Biochemist: A phenylalanine flanked by lysine and arginine side chains marks this site on the bacterial FAD assembly factor SdhE. The target sequence is: MMAEMSEMELDNRRKRLIFRSEHRGTKEMDLLMGSFARQYLAGMSEAEVDAYEALMENPDPDIYNWITKAEPVPAEWQGPLMEKLQAHQVV

The starting minibinder, 89 residues long, is: SNINVDEELLKKYGLRIIEDEEDYIILEITSKNGNKYRIGYFDEEPSEESIREDIEETLEHLKQQKNYPGFAPDGVDEGIEVLEKLLNQ

This is the structural model for those sequences.
Amino acid sequence: MMAEMSEMELDNRRKRLIFRSEHRGTKEMDLLMGSFARQYLAGMSEAEVDAYEALMENPDPDIYNWITKAEPVPAEWQGPLMEKLQAHQVV
Amino acid sequence: SNINVDEELLKKYGLRIIEDEEDYIILEITSKNGNKYRIGYFDEEPSEESIREDIEETLEHLKQQKNYPGFAPDGVDEGIEVLEKLLNQ
Repeated sequence: MMAEMSEMELDNRRKRLIFRSEHRGTKEMDLLMGSFARQYLAGMSEAEVDAYEALMENPDPDIYNWITKAEPVPAEWQGPLMEKLQAHQVV
Repeated sequence: SNINVDEELLKKYGLRIIEDEEDYIILEITSKNGNKYRIGYFDEEPSEESIREDIEETLEHLKQQKNYPGFAPDGVDEGIEVLEKLLNQ
């Protein structure tokens, strides 16, 4: 239970996703998605990473507006991942 | 790095290597105004086709953000111009 995240070896799939999360093209999305990916991707299951990858295929303005609650989250994107993203504090 | 990059592709697309690790490499285009566009390769060598695909994806993101209220990044017009020129040379 008390396993340290720093001892986890990241595979190249997760490294690529973290890189893409940090390089979205706007300062706000870079910080939001990048910090989330850094904090959570190493500990996610393959199914959770699949869900994250699928979510990231949406346009960044839509993702941002869902996370900040500026627009309602479509039913297909509601769930634990979105709740975790909405709860994530960048600062 | 185990990943080789064709020096002529770096010159052609204005790319600079900014990270060079055993199993990945990160390349960067810097505009005249200092805006930066990064491409990463993990488990694969960059090819001209993969470089063009990544530049096209970045370009599409810039155009989308430009047209969405509140999402135009700093230097978006210069970024679009630079990336289009690289694709059309």

Structural biologist: That residue is target Phe19, which lies on a helix facing the binder's second and third strands. All structures and outcomes here are computed, not measured, so real binding may differ.

Biochemist: What does D43S do? In a binder loop, Asp43 rests against target Asn12.

Structural biologist: It is predicted to be tolerated, with no gain, so the starting sequence remains the working design. Ser43 hydrogen bonds to target Asn12, apparently an even trade for the old contact.

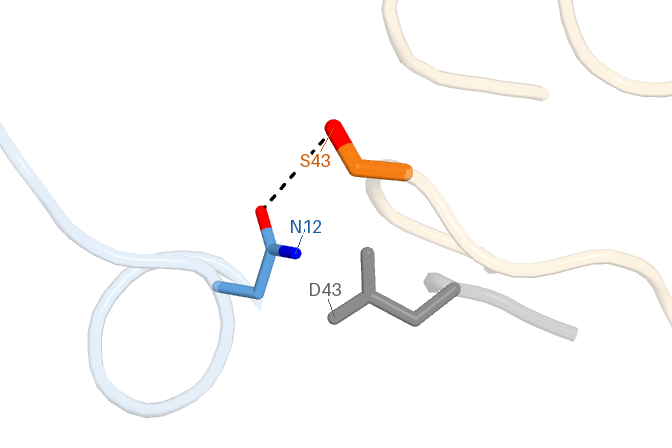
D43S is shown near target Asn12, with the old side chain gray, the new one orange and target residues blue. Here and below, any dashes link polar atoms that lie close in one sampled model; the description keeps to bonds found in a majority of the models.

Biochemist: And D43S together with N67K? Binder Asp43 touches target Asn12, while Asn67, on the binder's second helix, has no lasting target contact.

Structural biologist: Predicted binding is about the same, and neither substitution is kept. The serine again bonds to target Asn12, and the lysine finds no steady partner.

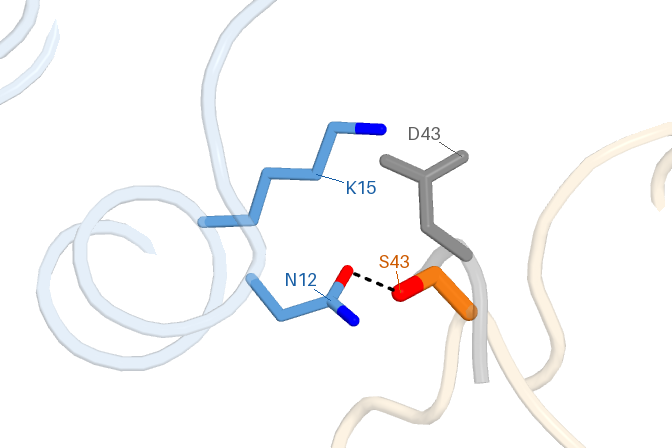
D43S appears with target Asn12 and Lys15, the old binder overlaid on the new pose.

Biochemist: R38L replaces an arginine on the binder's third strand that leans on target His23. What follows?

Structural biologist: The variant is neutral in silico, so Arg38 stays. Leucine still meets target His23, suggesting that this contact needs no charge. Nearby, the binder's Ile39 backbone bonds to target Arg20, and binder Tyr41 takes over from Phe42 against target Lys15 and Phe19.

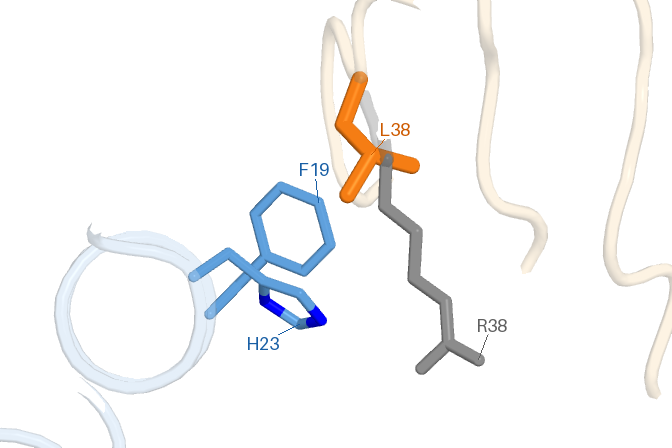
R38L is drawn with target Phe19 and His23.

Biochemist: On the same strand, binder Phe42 lies against target Lys15, Arg16 and Phe19. How does F42Y fare?

Structural biologist: It is predicted to weaken binding and is dropped. The variant has no reliable placement on the target, so I can only infer that a hydroxyl is awkward between an aromatic ring and the hydrocarbon stems of basic side chains.

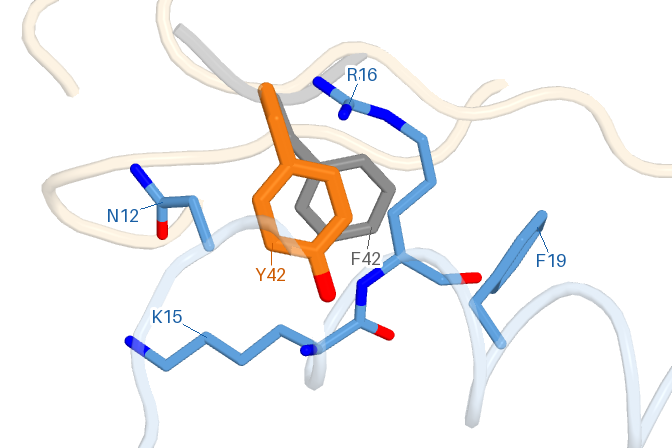
F42Y is overlaid on the earlier design's pose, beside target Asn12, Lys15, Arg16 and Phe19.

Biochemist: What about Q64R with F71Y? Gln64, on the binder's second helix, touches target Pro59, and Phe71, in the following loop, touches target Asp60, Pro61 and Tyr64.

Structural biologist: The pair is predicted to strengthen binding greatly, and this becomes the working design. Binder Arg64 lies along target Glu57 and hydrogen bonds to its backbone, while binder Tyr71 rests on target Pro61. Binder Glu57 also gains a salt bridge to target Arg16, and binder Gln65 meets target Asp60, bonding to its backbone. The helix seems better seated, though this variant cannot apportion the credit.

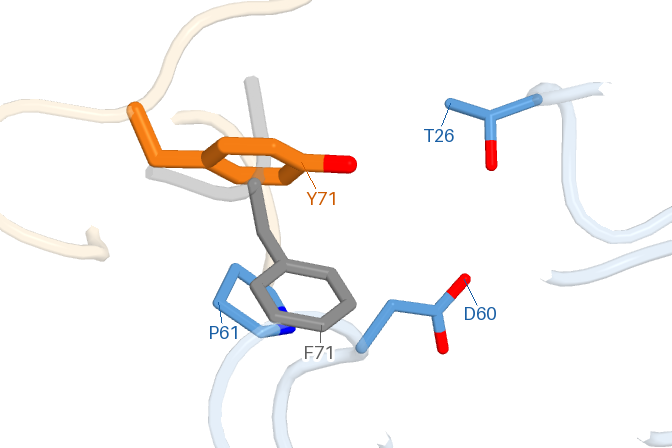
F71Y appears with target Thr26, Asp60 and Pro61, the old binder overlaid on the new pose.

Biochemist: Binder Asp43 now forms a salt bridge with target Lys15. What happens with D43I?

Structural biologist: It underperforms in silico, so aspartate stays. Ile43 touches target Asn12 instead, and binder Phe42 loses its backbone bond to that asparagine and yields target Lys15 and Phe19 to binder Tyr41. Binder Arg38 does gain a hydrogen bond to target His23. Given that serine is tolerated in the starting design, this loop position probably prefers a small polar side chain.

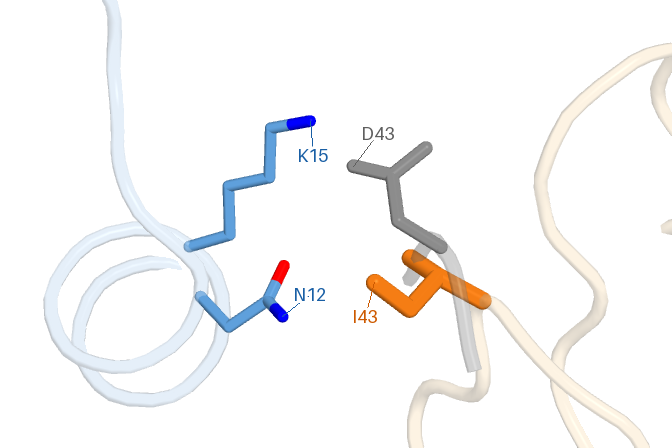
D43I is shown with target Asn12 and Lys15.

Biochemist: Suppose G40Y comes with R64P. Gly40, on the binder's third strand, only grazes target Arg16 and Phe19, and binder Arg64 bonds to the backbone of target Glu57.

Structural biologist: That is predicted to be severely damaging, and both are discarded. No trustworthy complex emerges. Tyrosine may crowd a tight space, and proline may distort the helix while removing the arginine's bond; either could be responsible.

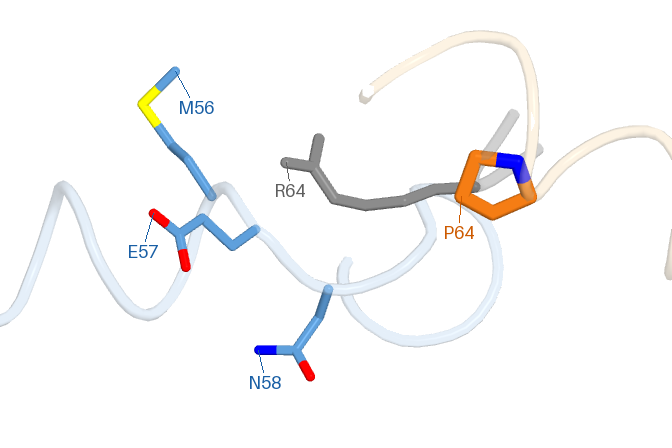
R64P is overlaid on the earlier design's pose, near target Met56, Glu57 and Asn58.

Biochemist: How about Y68L and Y71E in the binder loop? Tyr68 covers target Pro59, Pro61 and Asp62, hydrogen bonding to the last, and Tyr71 sits on target Pro61.

Structural biologist: Predicted binding weakens sharply, so both tyrosines remain. The binding arrangement becomes uncertain. Aromatic rings stack well on proline, and a glutamate may be repelled by this acidic patch, but the substitutions' effects can't be separated.

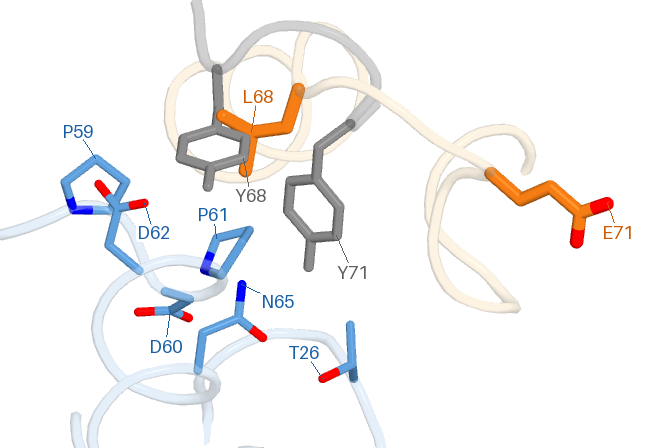
Y68L and Y71E are drawn with target Thr26, Pro59, Asp60, Pro61, Asp62 and Asn65.

Biochemist: And E57A with H61S, on the second helix? Binder Glu57 forms salt bridges with target Arg16 and Arg20, and binder His61 bonds to the backbone of target Arg24.

Structural biologist: This variant underperforms badly in silico and is set aside. It cannot be placed with confidence. Presumably the shorter side chains fail to reach those partners, though which loss matters more is unclear.

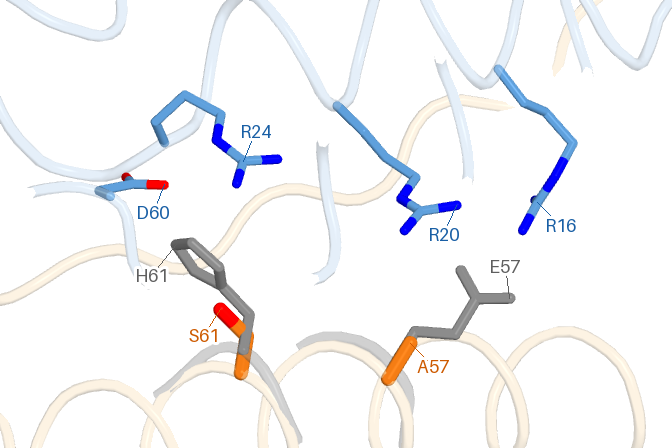
E57A and H61S are overlaid on the earlier design's pose, with target Arg16, Arg20, Arg24 and Asp60.

Biochemist: What if E57Q alone removes the charge that pairs with target Arg16 and Arg20?

Structural biologist: That is predicted to be tolerated, without benefit, and glutamate is retained. Binder Gln57 still lies against target Arg20 and hydrogen bonds to it, while the binder's Gly40 backbone picks up target Arg16. Reach and hydrogen bonding may matter more here than charge.

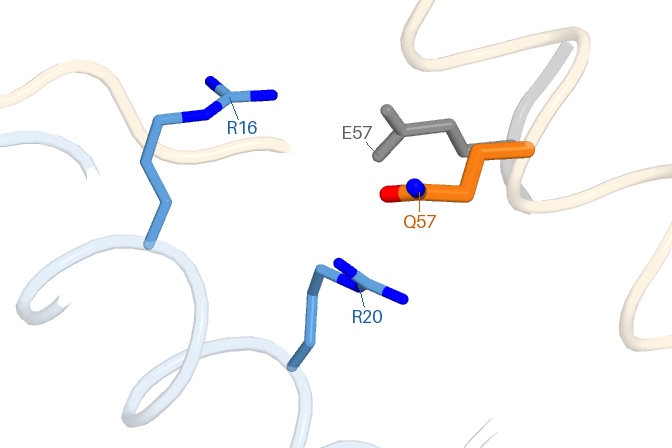
E57Q is shown with target Arg16 and Arg20.

Biochemist: Next door, binder Thr58 has no consistent contact with the target. What does T58V bring?

Structural biologist: It is predicted to be advantageous and joins the working design. Valine makes no steady contact either, so the interface doesn't explain the gain. It might improve the helix's packing within the binder.

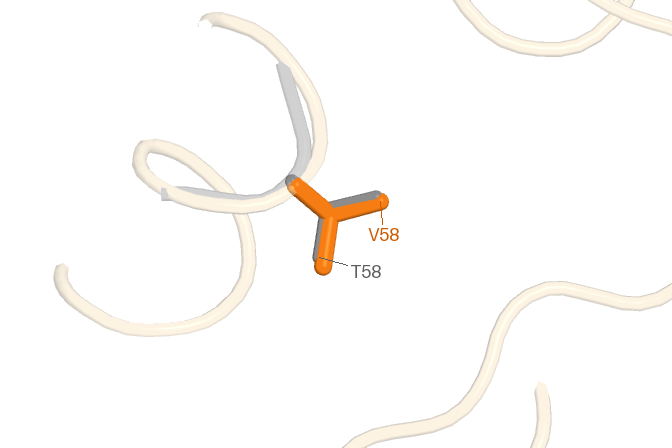
T58V is shown with no target residue close enough to draw.

Biochemist: E21K and N33K add lysines to the binder's first strand and a loop, where neither old residue holds on to the target. The result?

Structural biologist: Together they outperform the working design in silico, and both are carried forward. Neither lysine engages the target steadily, so contacts offer no explanation. Reducing the binder's net negative charge might help, but neither substitution can be credited alone.

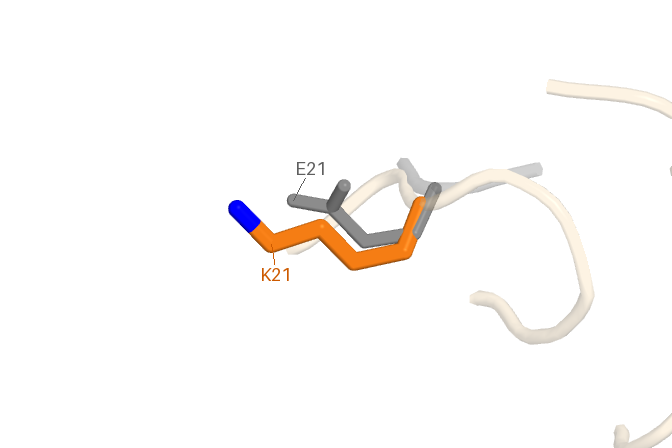
E21K appears without target residues, none being near enough to draw.

Biochemist: What of I39S with D54L? Ile39, on the binder's third strand, just brushes target Phe19, and Asp54, on its second helix, forms a salt bridge with target Arg16.

Structural biologist: A large loss of binding is predicted, and the pair is rejected. There is no dependable model of the complex. Leucine cannot keep the salt bridge, and serine may loosen the binder's hydrophobic packing, so either could contribute.

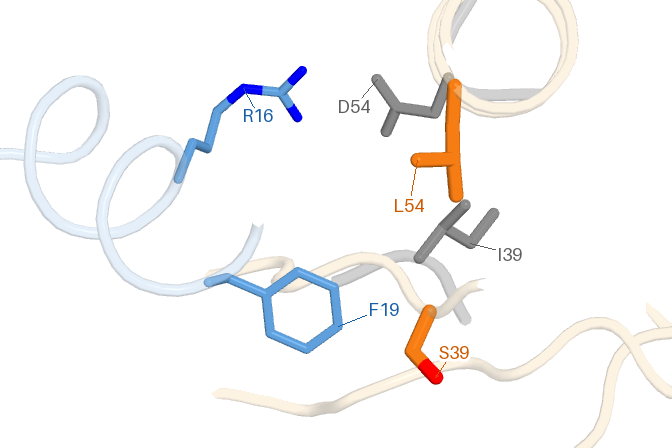
I39S and D54L are overlaid on the earlier design's pose, beside target Arg16 and Phe19.

Biochemist: And N4E, at a binder loop asparagine with no regular target partner?

Structural biologist: Predicted binding hardly moves, so Asn4 stays. The glutamate also finds no partner, which probably explains the indifference.

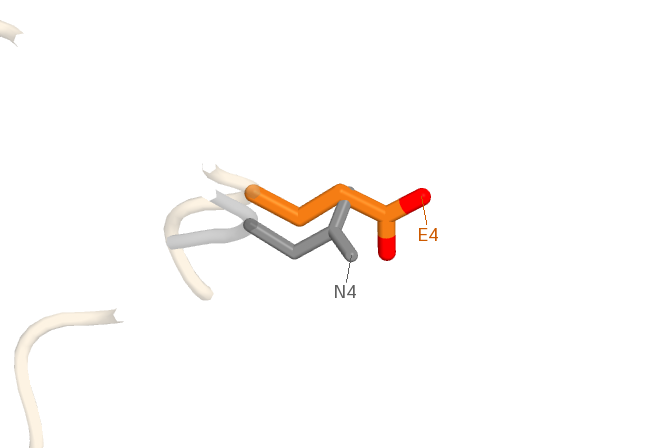
N4E is drawn with no target residue in close range.

Biochemist: Y71F takes the hydroxyl off the binder ring that rests on target Pro61. How does that compare?

Structural biologist: It is predicted to weaken binding greatly, so tyrosine is kept. Phe71 still sits on target Pro61, while elsewhere binder Asp23 loses its salt bridge to target Lys15. This reversal isolates the hydroxyl as important in the working design, though the local contacts don't show why. It may influence how the whole binder sits.

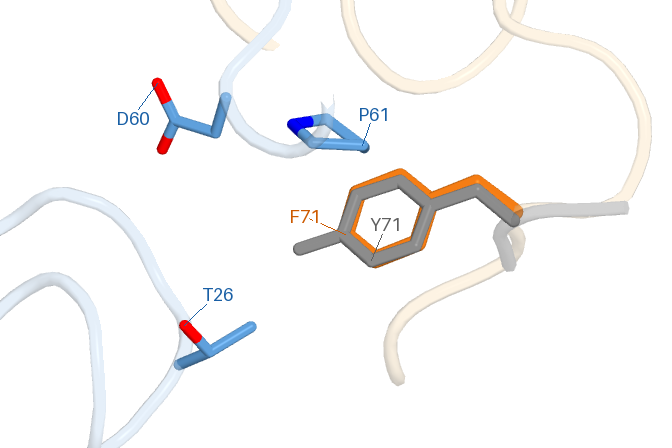
Y71F is shown with target Thr26, Asp60 and Pro61.

Biochemist: What about T30V, on the binder's second strand, where threonine has no stable target contact?

Structural biologist: It comes out level in silico and isn't adopted. Valine likewise makes no lasting contact, and its similar shape probably suits the strand equally well.

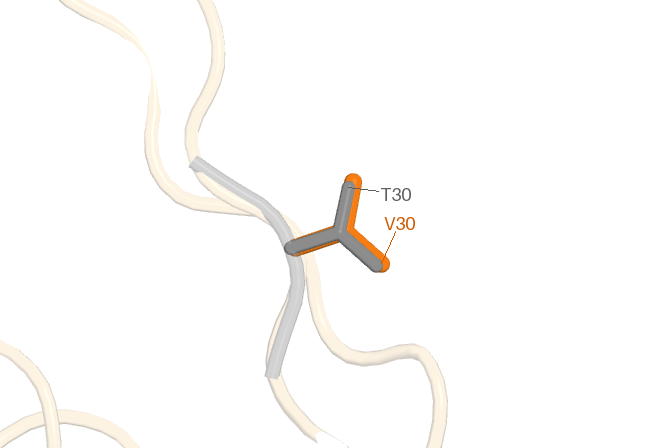
T30V appears with no target residue near enough to include.

Biochemist: Which design is best overall?

Structural biologist: The one carrying E21K, N33K, T58V, Q64R and F71Y, which far outperforms the start in silico and has a confidently predicted interface. Its sequence is: SNINVDEELLKKYGLRIIEDKEDYIILEITSKKGNKYRIGYFDEEPSEESIREDIEEVLEHLKRQKNYPGYAPDGVDEGIEVLEKLLNQ

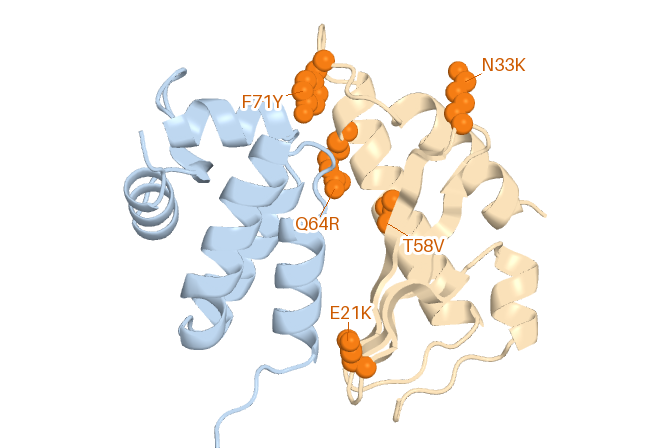
The final complex shows the target in pale blue and the binder in pale orange, with side chains that differ from the start as orange spheres.

Biochemist: So what does this target want from a binder?

Structural biologist: Around target Phe19, the predictions favor hydrophobic packing from binder Ile26 and Phe42, with arginine or leucine at binder position 38 against target His23. Acidic binder residues meet the surrounding charges: Asp23 and Asp43 pair with target Lys15, Asp54 with target Arg16, and Glu57 with target Arg16 and Arg20, although glutamine also serves at that last position.

Further along, they favor binder His61, Arg64 and Gln65 hydrogen bonding to the target's backbone, and binder Tyr68 and Tyr71 lying on its proline patch. Away from the interface, they prefer binder Val58 and, as a pair, Lys21 and Lys33.

On the binder, they disfavor tyrosine at 42, isoleucine at 43 and especially phenylalanine at 71. From paired substitutions only, they also warn against bulk at 40 with proline at 64, shortening both 57 and 61, serine at 39 with leucine at 54, and removing both loop tyrosines.